Reading an antibody interface on SdhE

The surface that this antibody Fv covered on SdhE, an FAD assembly factor from Legionellales, consisted of a short loop and the helices around it. It mixed exposed leucines and aromatic rings with acidic side chains and arginines. All structures and outcomes described here were predicted by a model, and none was measured in an experiment.

Target sequence: MSESESFGLQQVRWMARRGMLELDLLFNRFVDAHFLSLSIEEQVCLVDLLQEQDTTLYDWFFSTQQPEREDFVSLVSKIKHVQSV

Starting design: VH: QVQLVQSGAEVKKPGASVKVSCKASGYDIEYFSLSWVRQAPGQGIEWMGWILQALGATNYAQKVQGRVTMTTDRSTSTAYMDLRSLRSDDTAVYYCARLSLIDPPEEGDERYRDVWGQGTTVTVSS VL: DVVMTQSPLSLPVTLGQPASISCRSSQSLVKSNGNIYLNWFQQRPGQSPRRLIYKVSNRDSGVPDRFSGSGSGTDFTLKISRVEAEDVGFYYCMQYLNYKYTFGGGTKVEIK

Co-folded model of the target and the binder:
């Protein structure tokens, strides 16, 4: 994505809906409270992160696995911190 | 293996409270939501609510809102469902369940399999 | 809240014959990821429920292939191609939408 690409809050809320309750609650709380305060780079990273499958995301947030992308590692850590996970 | 083991049967009078325990083994109850359901005699399954301790969140079914409290104790790996102001129509078998909504990434992955307690019969009678 | 309506409430079936159970939701169950989190549970007499089908049509581990699920949007079906004696019991659909689980009223399958 280009550095200037941005996403509207409602679009990201749509992307944040998950089938797994744990993830659905995690992401919707985060997006509602924090999306508009993220940098453009963090917003693009979040949109990319939300493209991952629920099983992969569950392992990153609620298990011991970490993503390979360093920007994902940083964002996962930030989300976990502000959600008290 | 992953198991949920519930406390024993209870007999209560109307107006009393009941606290059913659900001891989890084989996984960390902090990171999975745990649901409570009940089944009145000869009736279907009614969802009562869930707790997800990692996010400090509960959600209760409207029918029991205000009368139910769900908690966990991570140090004993035990969840609790406290139902107050009991009525005769609260007579049921109560189940705790770890419910999964998604594909397991591979066959037999315990993290994504639903797990049910054995049930706790609560009888409310005068 | 999402209301799940099952039919029939009671389904007597001749051994070896097919059975079909319907489940209808009061609103679409399609999630933003394109998946539909509609599950089917089996409860044999005197036992806890168990998941039989997840995400409309996927059999859980160890579930015989005579069980199949289908549907979309608001209308879902569980089929048993040839009912066997161990299939006696109650069957429930369940949905997840908006942080709440909702079960259908159940269908009793019995051998006539």
């Amino acid at each position: 994505m280009s550095e200037s690409e941005s996403f509207g809050l409602q679009q990201v809320r749509w992307m944040a809906r998950r089938g797994m309750l744990e993830l659905d609650l995690l992401f919707n709380r985060f997006v509602d409270a924090h999306f508009l305060s993220l940098s453009i780079e963090e917003q693009v990273c979040l949109v990319d992160l939300l493209q991952e499958q629920d099983t992969t995301l569950y392992d990153w947030f609620f298990s011991t696995q970490q993503p390979e992308r360093e920007d994902f590692v940083s964002l996962v850590s930030k989300i976990k911190h502000v959600q008290s996970v | 293996q992953v198991q949920l083991v519930q406390s024993g049967a209870e007999v209560k009078k109307p107006g009393a409270s009941v606290k059913v325990s659900c001891k989890a083994s084989g996984y960390d109850i902090e990171y999975f939501s745990l649901s409570w359901v009940r089944q009145a005699p000869g009736q279907g399954i009614e969802w009562m609510g869930w707790i997800l301790q990692a996010l400090g969140a509960t959600n209760y079914a409207q029918k029991v809102q205000g009368r139910v409290t769900m908690t966990t104790d991570r140090s004993t790996s035990t969840a609790y469902m406290d139902l107050r102001s009991l009525r005769s129509d609260d007579t049921a078998v109560y189940y705790c369940a770890r419910l999964s909504l998604i594909d397991p990434p591979e066959e037999g992955d315990e993290r994504y399999r639903d797990v049910w307690g054995q049930g706790t019969t609560v009888t409310v009678s005068s | 809240d999402v209301v799940m309506t099952q039919s029939p409430l009671s389904l007597p079936v001749t051994l070896g014959q097919p059975a079909s159970i319907s489940c209808r939701s009061s609103q679409s169950l399609v999630k933003s990821n394109g998946n539909i989190y509609l599950n089917w549970f089996q409860q044999r007499p005197g036992q806890s429920p168990r998941r039989l089908i997840y995400k409309v049509s996927n059999r859980d581990s160890g579930v015989p292939d005579r069980f199949s699920g289908s549907g979309s949007g608001t209308d879902f079906t569980l089929k048993i191609s040839r009912v066997e004696a161990e299939d006696v019991g109650f069957y429930y659909c369940m949905q997840y939408l908006n942080y709440k689980y909702t079960f259908g009223g159940g269908t009793k399958v019995e051998i006539k």

Numbering is sequential along each chain and follows no antibody scheme. Binder residues are marked heavy or light, and unmarked residues belong to SdhE.

At the start, heavy S33 hydrogen-bonded to E22, while heavy W50, heavy L52 and heavy L55 covered L21, E22, L25 and L26. Heavy Y31 and heavy F32 lay near Y58 and F62, and CDR-H3 reached M20 and the helix bearing T55 and D59. The light chain met the stretch from W14 to L25. Each variant was built on the current lead, the best design so far, and compared with it.

The predicted effect of heavy L52->Y was much weaker binding. The leucine, in CDR-H2, had rested against E22, and with tyrosine the complex could not be modelled reliably. The larger ring may not have fitted there. The starting design remained the current lead.

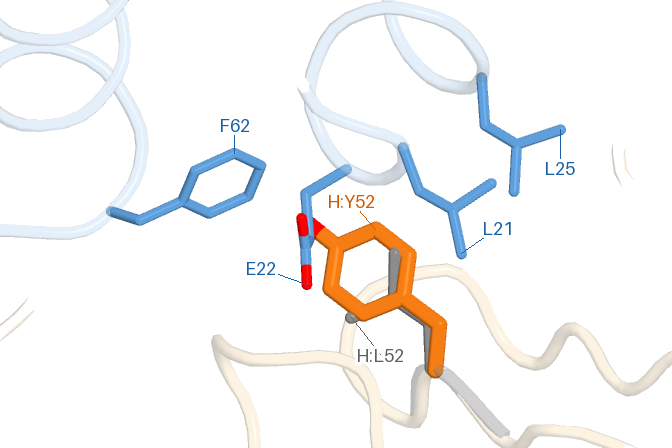
Heavy L52->Y is shown near L21, E22, L25 and F62, with the old side chain gray, the new one orange and target residues blue. Here and below, any dashes link polar atoms that lie close in one sampled model; the text goes by what most predictions agree on, which may be fewer bonds.

According to the structural model, heavy Y31->W/heavy I102->L/heavy Y112->R decreased binding. Heavy Y31 had leaned on F62. In CDR-H3, heavy I102 had touched M20, D54 and T55, while heavy Y112 had covered T55 and Y58 and hydrogen-bonded to D59. No dependable arrangement emerged for the variant, which was dropped without any one replacement being singled out.

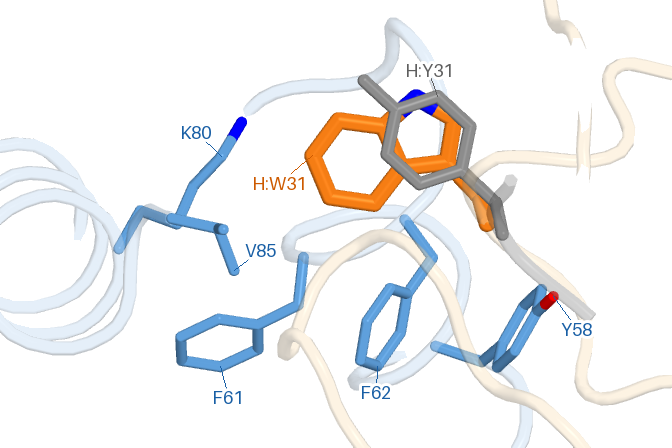
Heavy Y31->W is shown with Y58, F61 and F62.

With heavy Y31->R/heavy L55->I/heavy I102->T engineered in, the target was predicted to find the antibody a looser partner. The arginine preserved the contacts with Y58 and F62, and the isoleucine kept L25, L26 and R29 while adding F62. The smaller, more polar threonine held M20 but lost D54 and T55. That loss may have outweighed the gains, although it was not tested separately. The current lead stood.

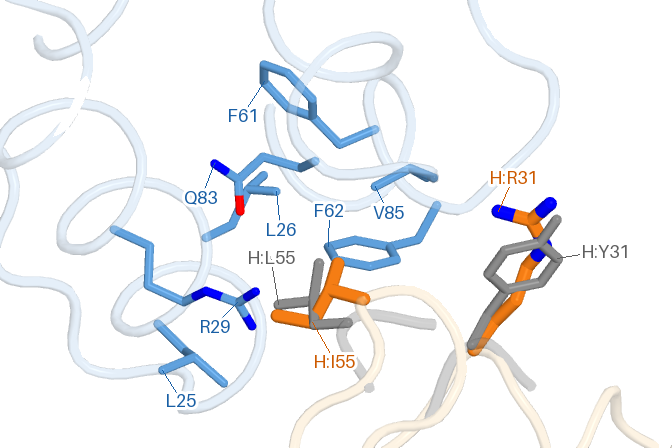
Heavy L55->I and heavy Y31->R are shown among L25, L26, R29, F61 and F62.

The expected effect of heavy W50->Y was binding neither stronger nor weaker. The smaller ring in CDR-H2 still met L21 but no longer reached L25, and light Y96 also slipped off L21. These contacts seemed dispensable, but the replacement offered no advantage and was not kept.

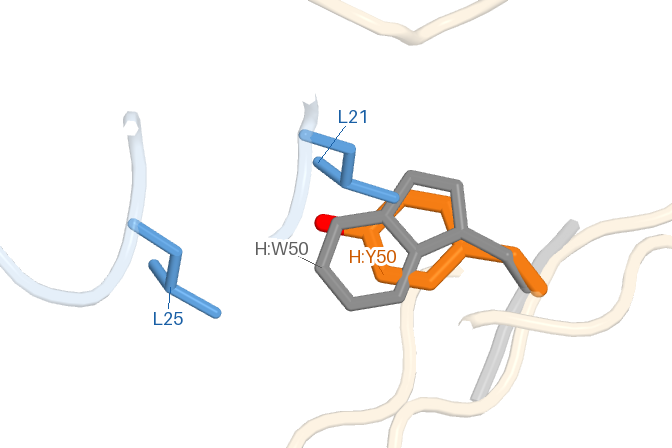
Heavy W50->Y is shown beside L21 and L25.

In the structural model, heavy L55->P/light S32->A decreased binding sharply. Heavy L55 had lain across L25 and L26, with a backbone hydrogen bond to R29, and light S32 in CDR-L1 had bonded to the backbone of W14. Proline constrains the backbone and lacks an amide hydrogen, while alanine lacks a hydroxyl, so either could have done harm. The variant's position on SdhE was too uncertain to tell, and it was discarded.

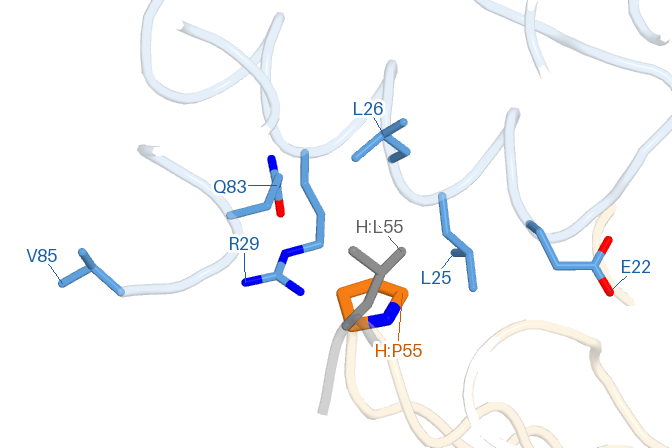
Heavy L55->P is shown near E22, L25, L26 and R29.

An antibody carrying heavy F32->S was expected to be an essentially unchanged partner for the target. This CDR-H1 position traded aromatic packing against Y58 for a hydrogen bond to it. Elsewhere, light Y99 gained a bond to the backbone of R18, while losses included the salt bridge from light K31 to D24. The changes may have balanced out, and the phenylalanine stayed.

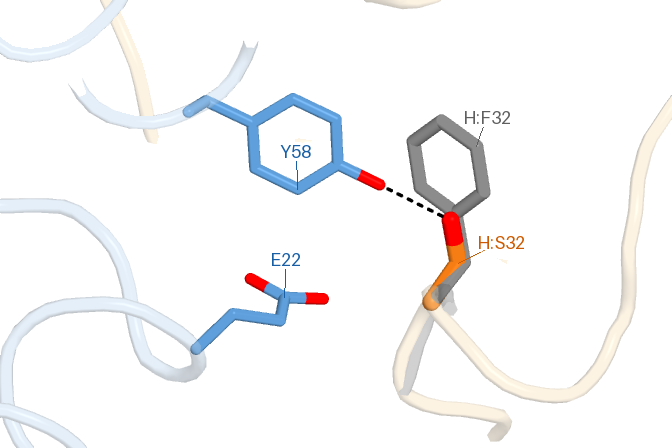
Heavy F32->S is shown with E22 and Y58.

The computed consequence of heavy S33->K was far weaker binding. This CDR-H1 serine had hydrogen-bonded to E22 through both backbone and side chain. Lysine might look attractive beside a glutamate, but the model found no convincing way to seat the variant. A short hydroxyl probably fitted where a long charged chain could not, and the serine was retained.

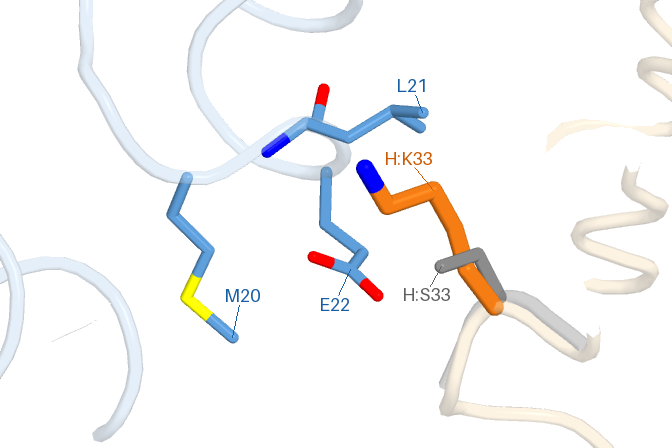
Heavy S33->K is shown near M20, L21 and E22, with the variant laid onto the earlier design's pose.

According to the structural model, light Y99->S increased binding. The tyrosine, in CDR-L3, had covered D24 and L25 and bonded to the backbone of D24, whereas serine only grazed D24. The contacts did not explain the improvement. This variant became the current lead.

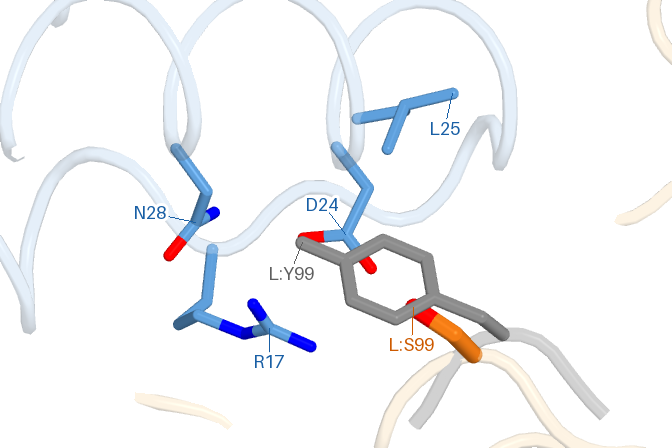
Light Y99->S is shown with R17, D24, L25 and N28.

With light S99->N built into that lead, the target was predicted to find it much the same partner. Asparagine brushed D24 and L25, so one small polar residue with little contact had replaced another. The serine was carried forward.

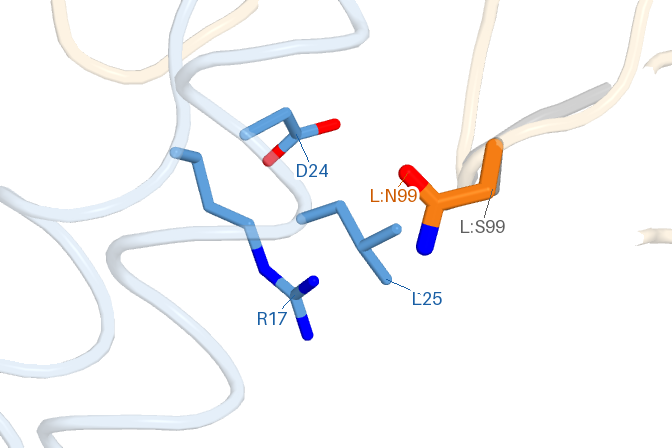
Light S99->N is shown beside R17, D24 and L25.

The predicted effect of heavy L55->V/heavy I102->F/light Y96->M was much weaker binding. Valine shortened the side chain facing L25 and L26, and phenylalanine added bulk where heavy I102 had met M20 and T55. In CDR-L3, methionine removed the ring that had touched L21 and the hydroxyl suited to bonding with D24. Any of these could have mattered, but no trustworthy complex was obtained, and none was kept.

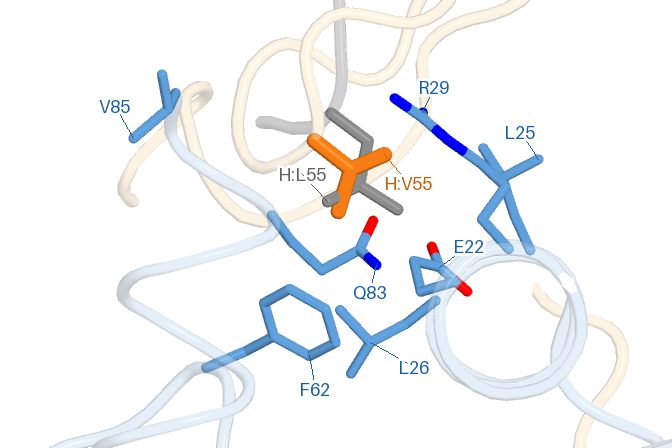
Heavy L55->V is shown among L25, L26, R29 and F62.

The structural model indicated that heavy Y31->F/heavy S33->D greatly decreased binding. It gave no reliable picture of the new contacts. Phenylalanine preserved the ring that had rested on F62, whereas aspartate put a negative charge where serine had bonded to E22. Repulsion was a plausible cause, though the paired replacements could not establish it. The current lead was unchanged.

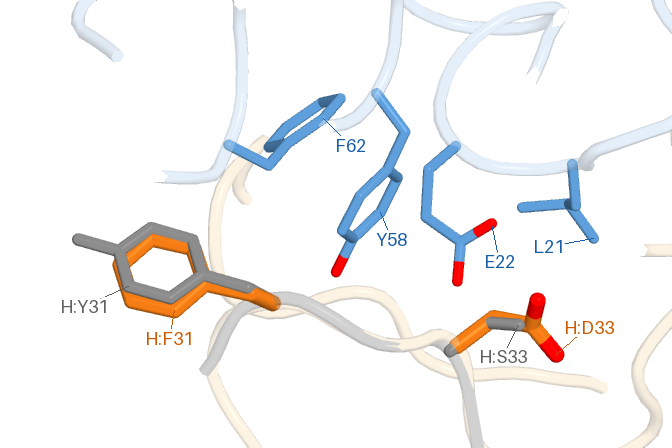
Heavy Y31->F and heavy S33->D are shown with L21, E22, Y58 and F62.

Engineering in heavy L101->R/light S32->P was expected to give the target a looser partner. In CDR-H3, the leucine had touched only G19, while arginine bonded to that residue's backbone and also reached M20 and L21. The proline lay against W14 and R17 but gave up the hydrogen bond to the W14 backbone. That loss, or the cost of placing a charge among nonpolar groups, may have outweighed the added contacts. The variant was set aside.

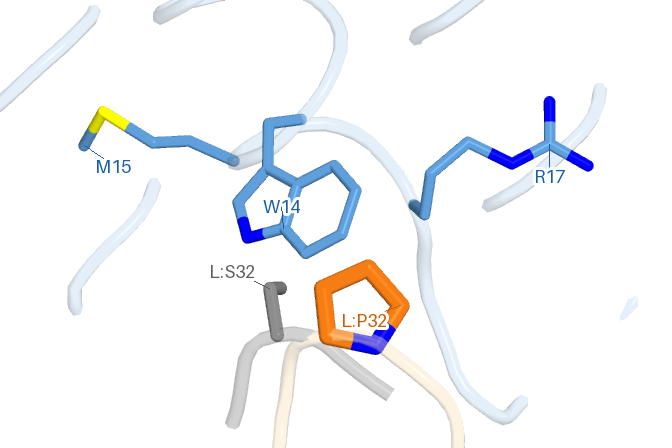
Light S32->P is shown near W14, M15 and R17.

The expected result of heavy R111->Y was binding of about the same strength. The CDR-H3 arginine had rested on Y58 and formed a salt bridge with D59, while tyrosine made no lasting contact. Salt bridges can contribute little when water competes for both charges, which may have applied here. The arginine stayed.

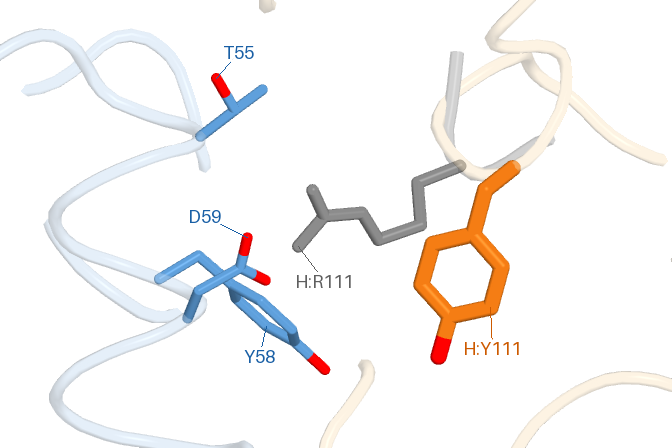
Heavy R111->Y is shown with T55, Y58 and D59.

According to the structural model, heavy Y31->K/heavy G56->R/light K31->Q increased binding. Heavy K31 kept the contacts with Y58 and F62 and added a hydrogen bond to the F62 backbone. In CDR-H2, heavy G56 had scarcely reached R29, but arginine extended to the backbones of Q83 and S84 and hydrogen-bonded to them. Light Q31, in CDR-L1, lost the lysine's bond to the R18 backbone and merely skimmed R17. Long donors reaching backbone carbonyls may have supplied the gain, but no replacement was isolated. All three entered the current lead.

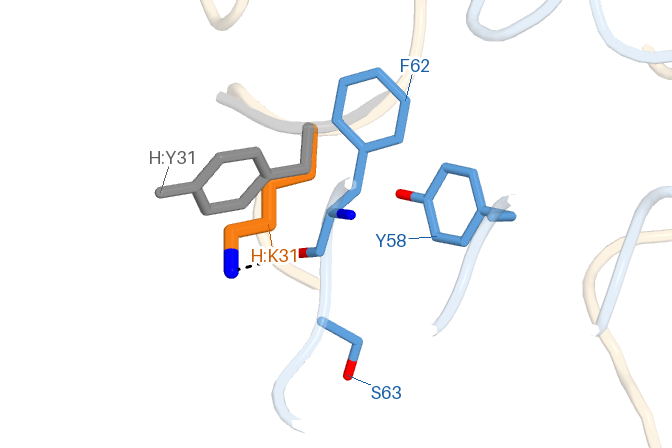
Heavy Y31->K is shown beside Y58, F62 and S63.

With heavy S100->Q/light S99->Y engineered in, the target was predicted to find the antibody a tighter partner. Heavy S100, in CDR-H3, had made no persistent contact, and glutamine lightly touched M20 and E22. The restored tyrosine recovered its packing against D24 and L25 and its bond to the D24 backbone. Heavy Y112 also settled against M20 and T55, while heavy R111 left T55 and Y58. Because removing light Y99 had helped earlier, the gain may have depended on the glutamine or on the altered surroundings. Both replacements were kept.

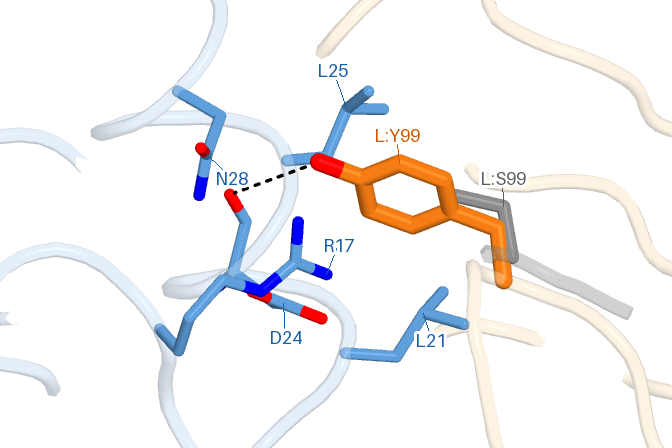
Light S99->Y is shown with R17, L21, D24, L25 and N28.

That variant was the best overall and was predicted to bind far better than the starting design. It differed from the start by heavy Y31->K/heavy G56->R/heavy S100->Q/light K31->Q.

Final design: VH: QVQLVQSGAEVKKPGASVKVSCKASGYDIEKFSLSWVRQAPGQGIEWMGWILQALRATNYAQKVQGRVTMTTDRSTSTAYMDLRSLRSDDTAVYYCARLQLIDPPEEGDERYRDVWGQGTTVTVSS VL: DVVMTQSPLSLPVTLGQPASISCRSSQSLVQSNGNIYLNWFQQRPGQSPRRLIYKVSNRDSGVPDRFSGSGSGTDFTLKISRVEAEDVGFYYCMQYLNYKYTFGGGTKVEIK

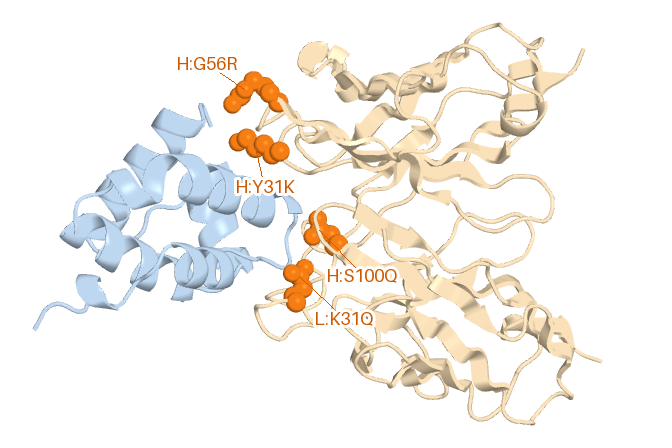
The whole final complex is shown with the target pale blue, the binder pale orange and the side chains that differ from the start as orange spheres.

The predictions favored a binder with a small hydroxyl at heavy 33 and a leucine at heavy 52, both facing E22. Around them, the best design kept aliphatic side chains at heavy 55, against L25 and L26, and at heavy 102, against M20. It also kept tyrosine at light 96 for L21 and D24, and serine at light 32 beside W14. Every variant altering those surrounding positions fared worse, though always with several replacements at once. Toward F62, Q83 and S84, the predictions favored lysine at heavy 31 and arginine at heavy 56, as a set with glutamine at light 31. Glutamine at heavy 100 was favored together with tyrosine at light 99, a position whose preference was otherwise unsettled. Heavy 32, heavy 50 and heavy 111 each tolerated the replacement tried. What the predictions most clearly disfavored was added bulk or charge beside E22, whether an aromatic ring at heavy 52 or a charged side chain at heavy 33.